The target is an acyl carrier protein family protein from Pseudomonadota.

Target sequence: MADVQEIREIIVGFVKRTLPELKYQEIDTRQSMKELGATSIDILEVVSASMRKLNVQVPRDKLGQLKCLDDLINLLAQIVDEKVTE

Starting binder sequence: SQRKREVIEFNKHFKTDVDLVADFPKEDILQVFSDLVQKLRRQAKEVLGEKKEQEMVNILEKAVGIVKGLSVDGILDLMRYLANQHIKIINN

Predicted starting complex, target first:
């Protein structure tokens, strides 16, 4: 079963790795990466690292619908759960 | 060096990651391209010597000059090409 808090910690870790100015800040996952100062490449890097860490694939059409970090975290959790139940 | 390995790893992953934006509007794909060029310029400055850095900069400038005239598929291919060229220059 996917642990949403564990996935949140993974995603926040990748955000801080990609945007080191945020390393010592509390990240409000209700915000988007763009609101945190990320470029389009930074966003792709976080998503790609997350997919590799969790061994999942995010459908392209779902990627364009994400509005904040919580959306990404919850989508990844859902995909991880679906993989386990196959 | 560790930084060179990180740069190579980014570019290897980006070559497949670009597929994630394939269905974006062209304007958004052009923004991804612009952000990639800036990232590749920074990487080249960090990990290449003066001659190789200039070689990579020349490639990036040529790509900037043609990108707006390309189809979406052409822009995606150009981005894959740039990532691959950076890896080649680092390794040579």
């Amino acid at each position: 079963m996917a642990d949403v808090q564990e996935i949140r910690e993974i995603i926040v870790g990748f955000v801080k790795r990609t945007l080191p100015e945020l390393k010592y800040q509390e990240i409000d996952t209700r915000q988007s990466m763009k609101e945190l100062g990320a470029t389009s490449i930074d966003i792709l890097e976080v998503v790609s690292a997350s997919m590799r860490k969790l061994n999942v694939q995010v459908p392209r059409d779902k990627l364009g619908q994400l509005k904040c970090l919580d959306d990404l975290i919850n989508l990844l959790a859902q995909i991880v759960d679906e993989k386990v139940t196959e | 060096s560790q930084r060179k390995r990180e740069v190579i790893e980014f570019n290897k992953h980006f070559k497949t990651d670009v597929d994630l934006v394939a269905d974006f509007p062209k304007e958004d794909i052009l923004q991804v391209f612009s952000d990639l060029v800036q990232k590749l310029r920074r990487q080249a400055k960090e990990v290449l010597g003066e001659k190789k850095e200039q070689e990579m900069v020349n490639i990036l400038e040529k790509a900037v000059g043609i990108v707006k005239g390309l189809s979406v598929d052409g822009i995606l291919d150009l981005m894959r090409y740039l990532a691959n060229q950076h890896i080649k220059i680092i390794n040579n």

All structures and binding effects here are computed predictions, not laboratory measurements.

## Round 1: positions 13 and 39

The binder changes H to Y at position 13 and K to R at position 39, and scores above the starting design. Y13, in helix 1, rests against target R52 as the histidine did. R39, in helix 2, keeps the lysine's contact with target I41 and salt bridge to E45, and adds a bridge to D42. Arginine's broad charged group suits neighbouring acids, though either change could account for the gain. This design becomes the current lead.

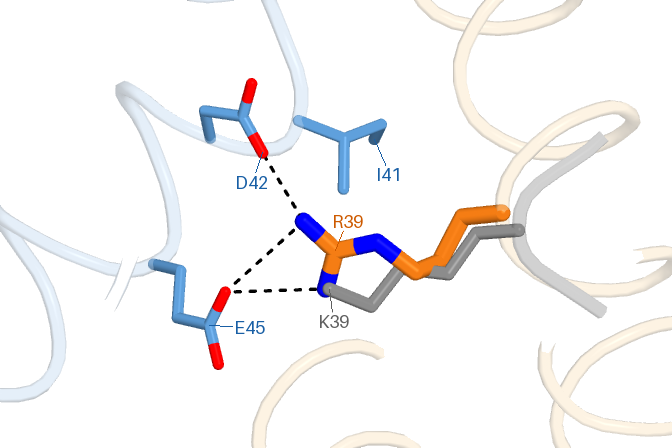
K to R at binder position 39 beside target I41, D42 and E45, with the old side chain gray, the new one orange and target residues blue. Throughout, dashed lines are the polar contacts of just the one model drawn; the text goes by what most predictions agree on, which may be fewer bonds.

## Round 2: positions 13 and 24

With Y to E at position 13 and F to V at position 24, the design scores far below the current lead. No reliable complex emerges. Glutamate could in principle pair with target R52, but the changes remove both the ring lying against that arginine and the loop ring touching target G64.

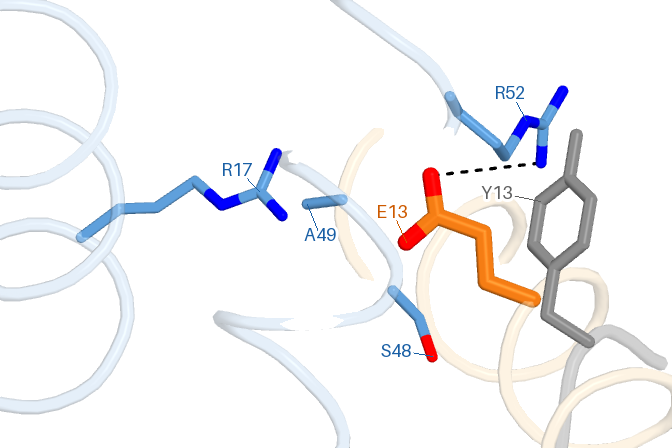
Y to E at position 13, with target R17, S48, A49 and R52.

## Round 3: positions 13, 17 and 36

Changing Y to L at position 13, D to E at position 17 and L to V at position 36 gives what is expected to be a much weaker binder. Its placement is uncertain. Glutamate keeps the charge of D17 but may be too long for its hydrogen bond to target S48, while the other changes shrink side chains touching target R52 and I41.

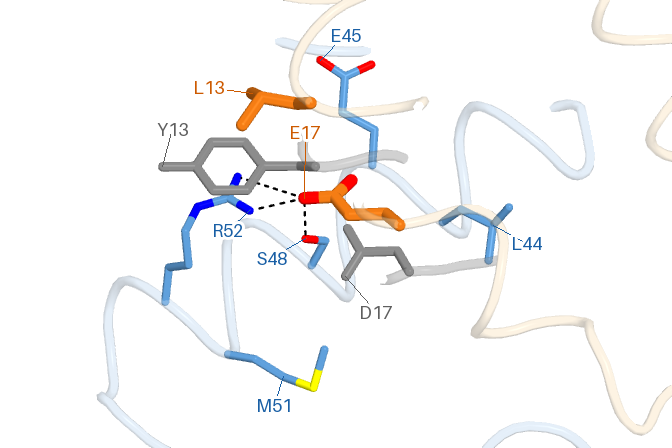
D to E at position 17 and Y to L at position 13, with target L44, E45, S48, M51 and R52.

## Round 4: positions 17 and 20

Next come D to S at position 17 and L to F at position 20, which score well below the current lead. The binder finds no convincing orientation. Serine may fall short of target S48, and a rigid ring may fit poorly where L20, in helix 1, nestles among target L44, R60 and L63.

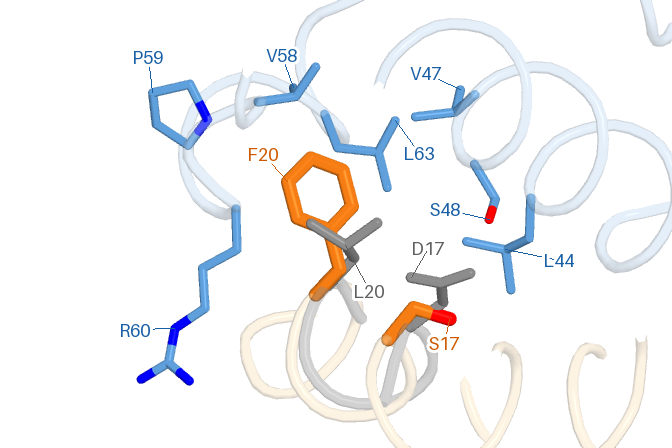
L to F at position 20 and D to S at position 17, overlaid on the earlier pose, with target L44, V47, S48, V58, P59, R60 and L63.

## Round 5: positions 17 and 35

This round pairs D to Y at position 17 with D to T at position 35, and a far weaker binder is expected. The predicted arrangement is unreliable. Both aspartates were polar anchors: D17 hydrogen-bonds to target S48, and D35, in helix 2, to the side chain and backbone of target S40. Bulky tyrosine and branched threonine probably cannot reproduce that geometry.

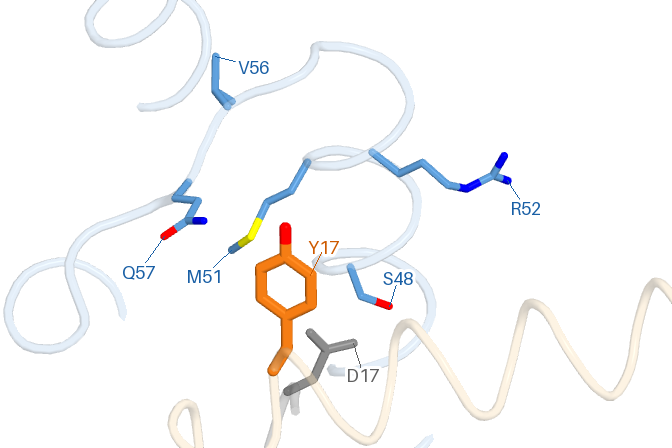
D to Y at position 17, with target S48, M51, R52, V56 and Q57.

## Round 6: positions 13 and 23

After Y to F at position 13 and D to N at position 23, the design scores far below the current lead. F13 leaves target R52 for L44, E45 and S48, and binder R39 loses contact with I41. In the loop, neutral N23 gives up the salt bridge to target R60 and only grazes R60 and D61. Both changes are chemically modest, yet each removes a specific contact.

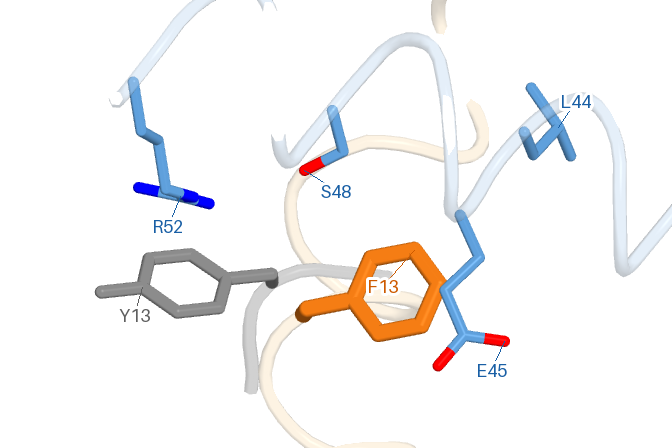
Y to F at position 13, with target L44, E45, S48 and R52.

## Round 7: positions 13, 27 and 39

The changes are Y to K at position 13, E to K at position 27 and R to S at position 39. The result is expected to be a much weaker binder. K13 puts a positive charge near target R52, and short S39 gives up the bridges to target D42 and E45. Position 27 has no lasting contact either way. Binder L20 gains target M51, but D23 loses its bridge to R60 and D35 its contact with I41.

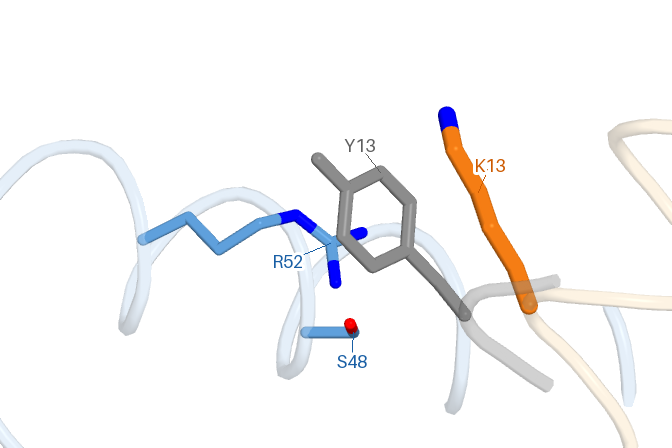
Y to K at position 13, with target S48 and R52.

## Round 8: positions 14, 36 and 39

Combining F to L at position 14, L to I at position 36 and R to Y at position 39 scores far below the current lead. No trustworthy binding mode is found. All the original side chains touch target I41, so reshaping them together may spoil that hydrophobic fit. Tyrosine also lacks the charge to pair with target D42 and E45.

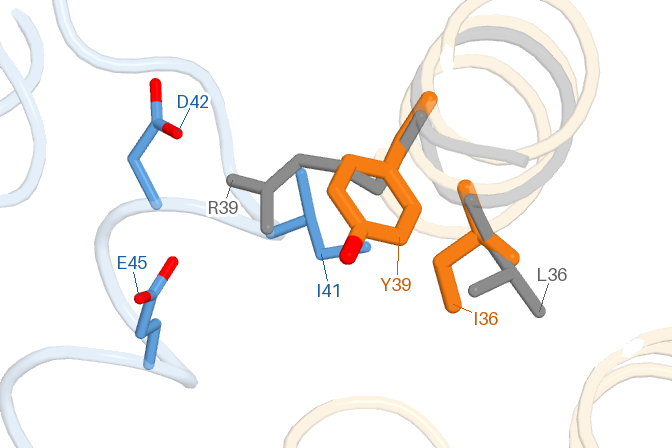
R to Y at position 39 and L to I at position 36, with target I41, D42 and E45.

## Round 9: positions 24 and 55

With F to K at position 24 and E to K at position 55, the design scores about level with the current lead, which stays in place. K24 drops the contact with target G64, and position 55, in helix 3, remains off the interface. Binder D17 gains a salt bridge to target R52 while D35 loses a hydrogen bond to S40. The ring at position 24 appears dispensable here.

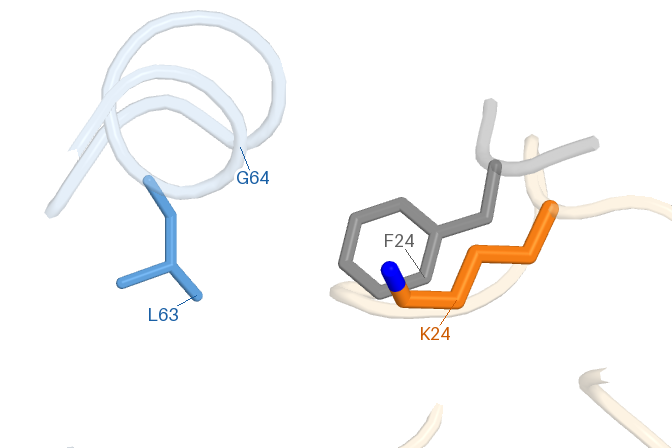
F to K at position 24, with target L63 and G64.

## Round 10: positions 19 and 51

Changing D to S at position 19 and K to E at position 51 yields an expected stronger binder, which becomes the current lead. Position 19 only brushes target R60 before and after, and binder position 51 has no persistent contact. Elsewhere, binder F14 picks up target L44 as V21 lets it go, and D17 settles against S48 and bridges to R52. Any benefit seems indirect, perhaps a small shift of helix 1.

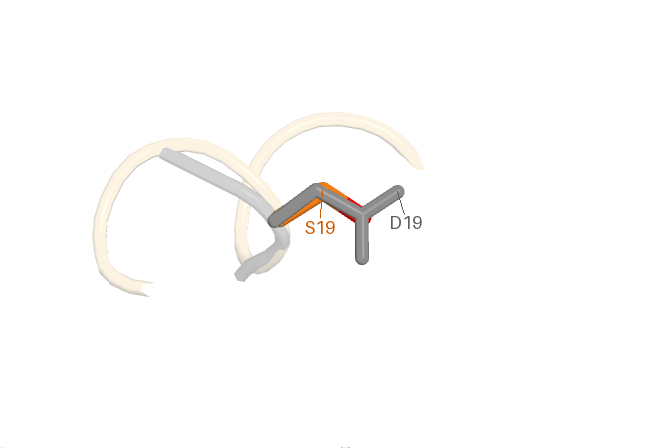
D to S at position 19, with no target residue near enough to draw.

## Round 11: positions 20 and 23

L to Y at position 20 and D to Q at position 23 together score far below the current lead. Y20 keeps target M51, R60 and L63 and hydrogen-bonds to the backbone of V58, but loses L44. Uncharged Q23 abandons R60. Binder F24 also leaves target L63 and G64, and D35 loses a hydrogen bond to S40. The new bond apparently cannot offset these losses.

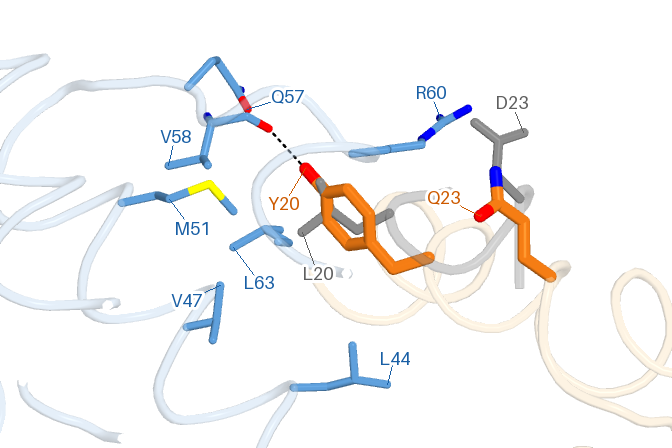
L to Y at position 20 and D to Q at position 23, with target L44, V47, M51, Q57, V58, R60 and L63.

## Round 12: positions 13, 24 and 36

A design with Y to N at position 13, F to A at position 24 and L to F at position 36 is expected to be a weaker binder than the current lead. N13 still touches target R52 and adds a hydrogen bond to it, and F36 stays against I41. A24 no longer reaches target L63 or G64. Reduced contact area is a plausible cause, though no single change can be blamed.

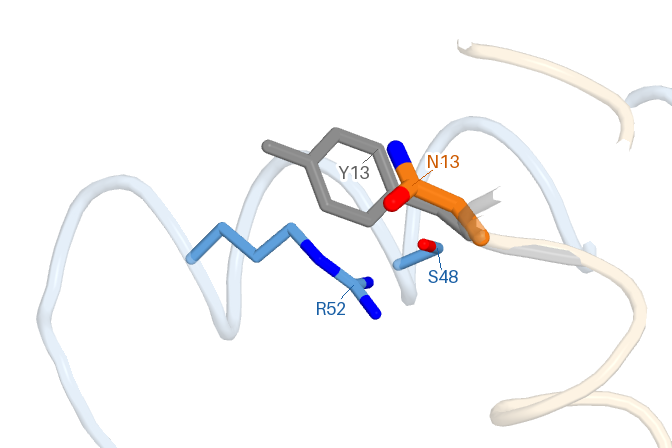
Y to N at position 13, with target S48 and R52.

## Round 13: positions 10, 17 and 32

Here the binder takes F to E at position 10, D to Q at position 17 and V to Q at position 32, and scores far below the current lead. Its position on the target is poorly defined. F10 lay against target I41 and E45, where an acid would likely be unwelcome. Glutamine lengthens and neutralizes position 17, while V32 only skimmed target S40 and I41.

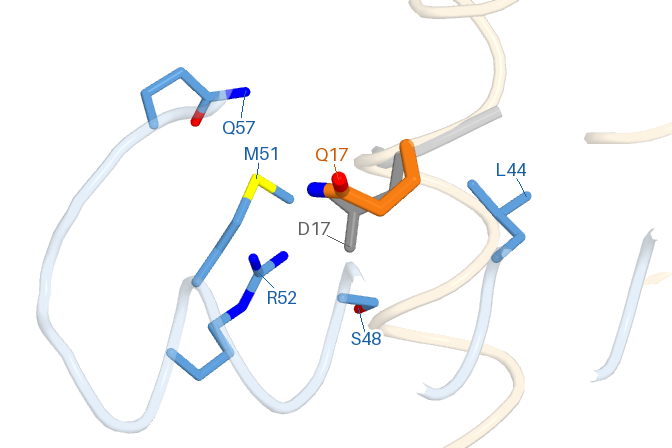
D to Q at position 17, overlaid on the earlier pose, with target L44, S48, M51, R52 and Q57.

## Round 14: positions 15, 16 and 81

K to V at position 15, T to K at position 16 and Y to E at position 81 score above the current lead and are carried forward. Position 16 trades a glancing contact with target R52 for one with Q57. Position 15 and position 81, in helix 4, form no stable contacts, and binder D17 loses its bridge to R52. The contacts do not explain the gain.

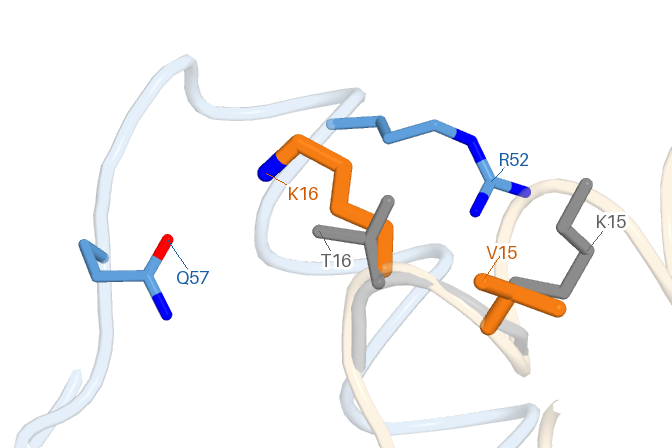
T to K at position 16 and K to V at position 15, with target R52 and Q57.

## Round 15: positions 13, 69 and 74

With Y to R at position 13, G to M at position 69 and G to D at position 74, a much weaker binder is expected. R13 bridges to target E45 but sits near the like-charged R52. Binder D17, L20 and L36 lose packing against target S48, R60 and I41, respectively. Neither glycine site touches the target, although replacing glycine could disturb the binder's fold.

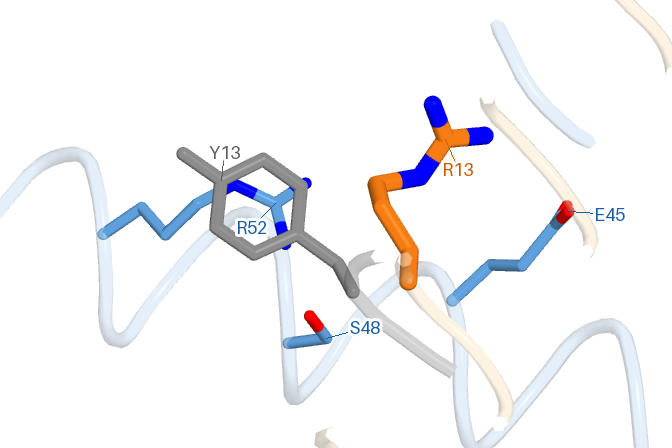
Y to R at position 13, with target E45, S48 and R52.

## Round 16: positions 14 and 17

The variant with F to Y at position 14 and D to N at position 17 scores far below the current lead. It yields no dependable complex. The added hydroxyl may sit badly against hydrophobic target I41 and L44, and asparagine, although similar in size to aspartate, bonds differently and may not suit S48.

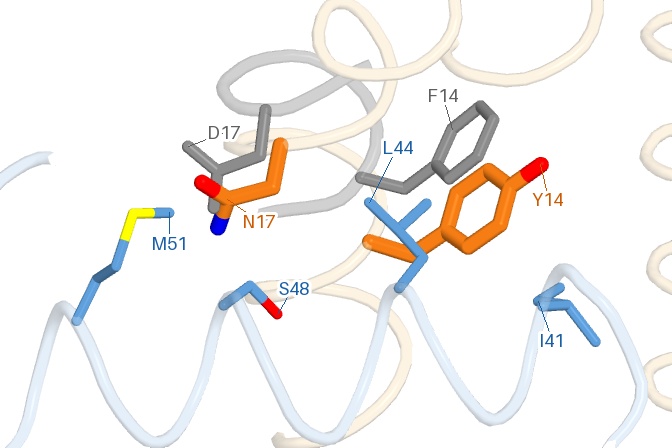
D to N at position 17 and F to Y at position 14, with target I41, L44, S48 and M51.

## What the predictions favor

The best design comes from round 14 and carries the changes from rounds 1, 10 and 14. It scores far above the start, with a confidently predicted interface.

Final binder sequence: SQRKREVIEFNKYFVKDVSLVADFPKEDILQVFSDLVQRLRRQAKEVLGEEKEQEMVNILEKAVGIVKGLSVDGILDLMRELANQHIKIINN

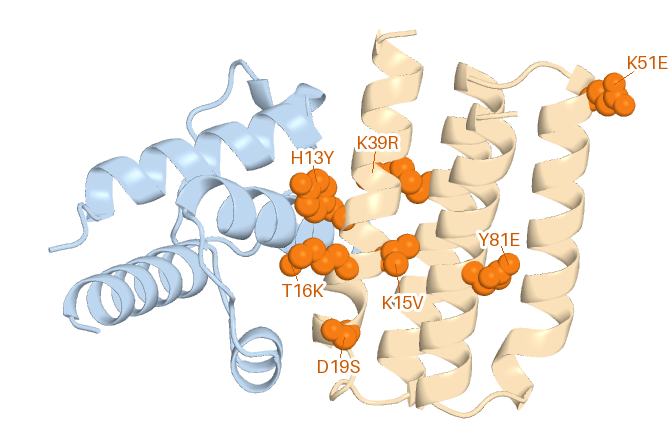
The final complex, with the target pale blue, the binder pale orange and side chains that differ from the start as orange spheres.

The predictions favor a hydrophobic centre: binder F10, F14 and L36 around target I41, F14 also on L44, and L20 among L44, M51, R60 and L63. Around it they favor matched polar partners, with binder R39 for target D42 and E45, D23 for R60, D35 for S40 and D17 for S48. Tyrosine is the preferred side chain at position 13, against target R52. Position 24 is more forgiving, since lysine is tolerated in one design.

Best avoided are positive charge at position 13, aromatic rings at position 20, added polarity at positions 10 and 14, and loss of the charge at position 23 or 39. Every design replacing D17, even conservatively, lacks a reliable predicted complex. Because changes always come in groups, these preferences are inferences rather than isolated effects.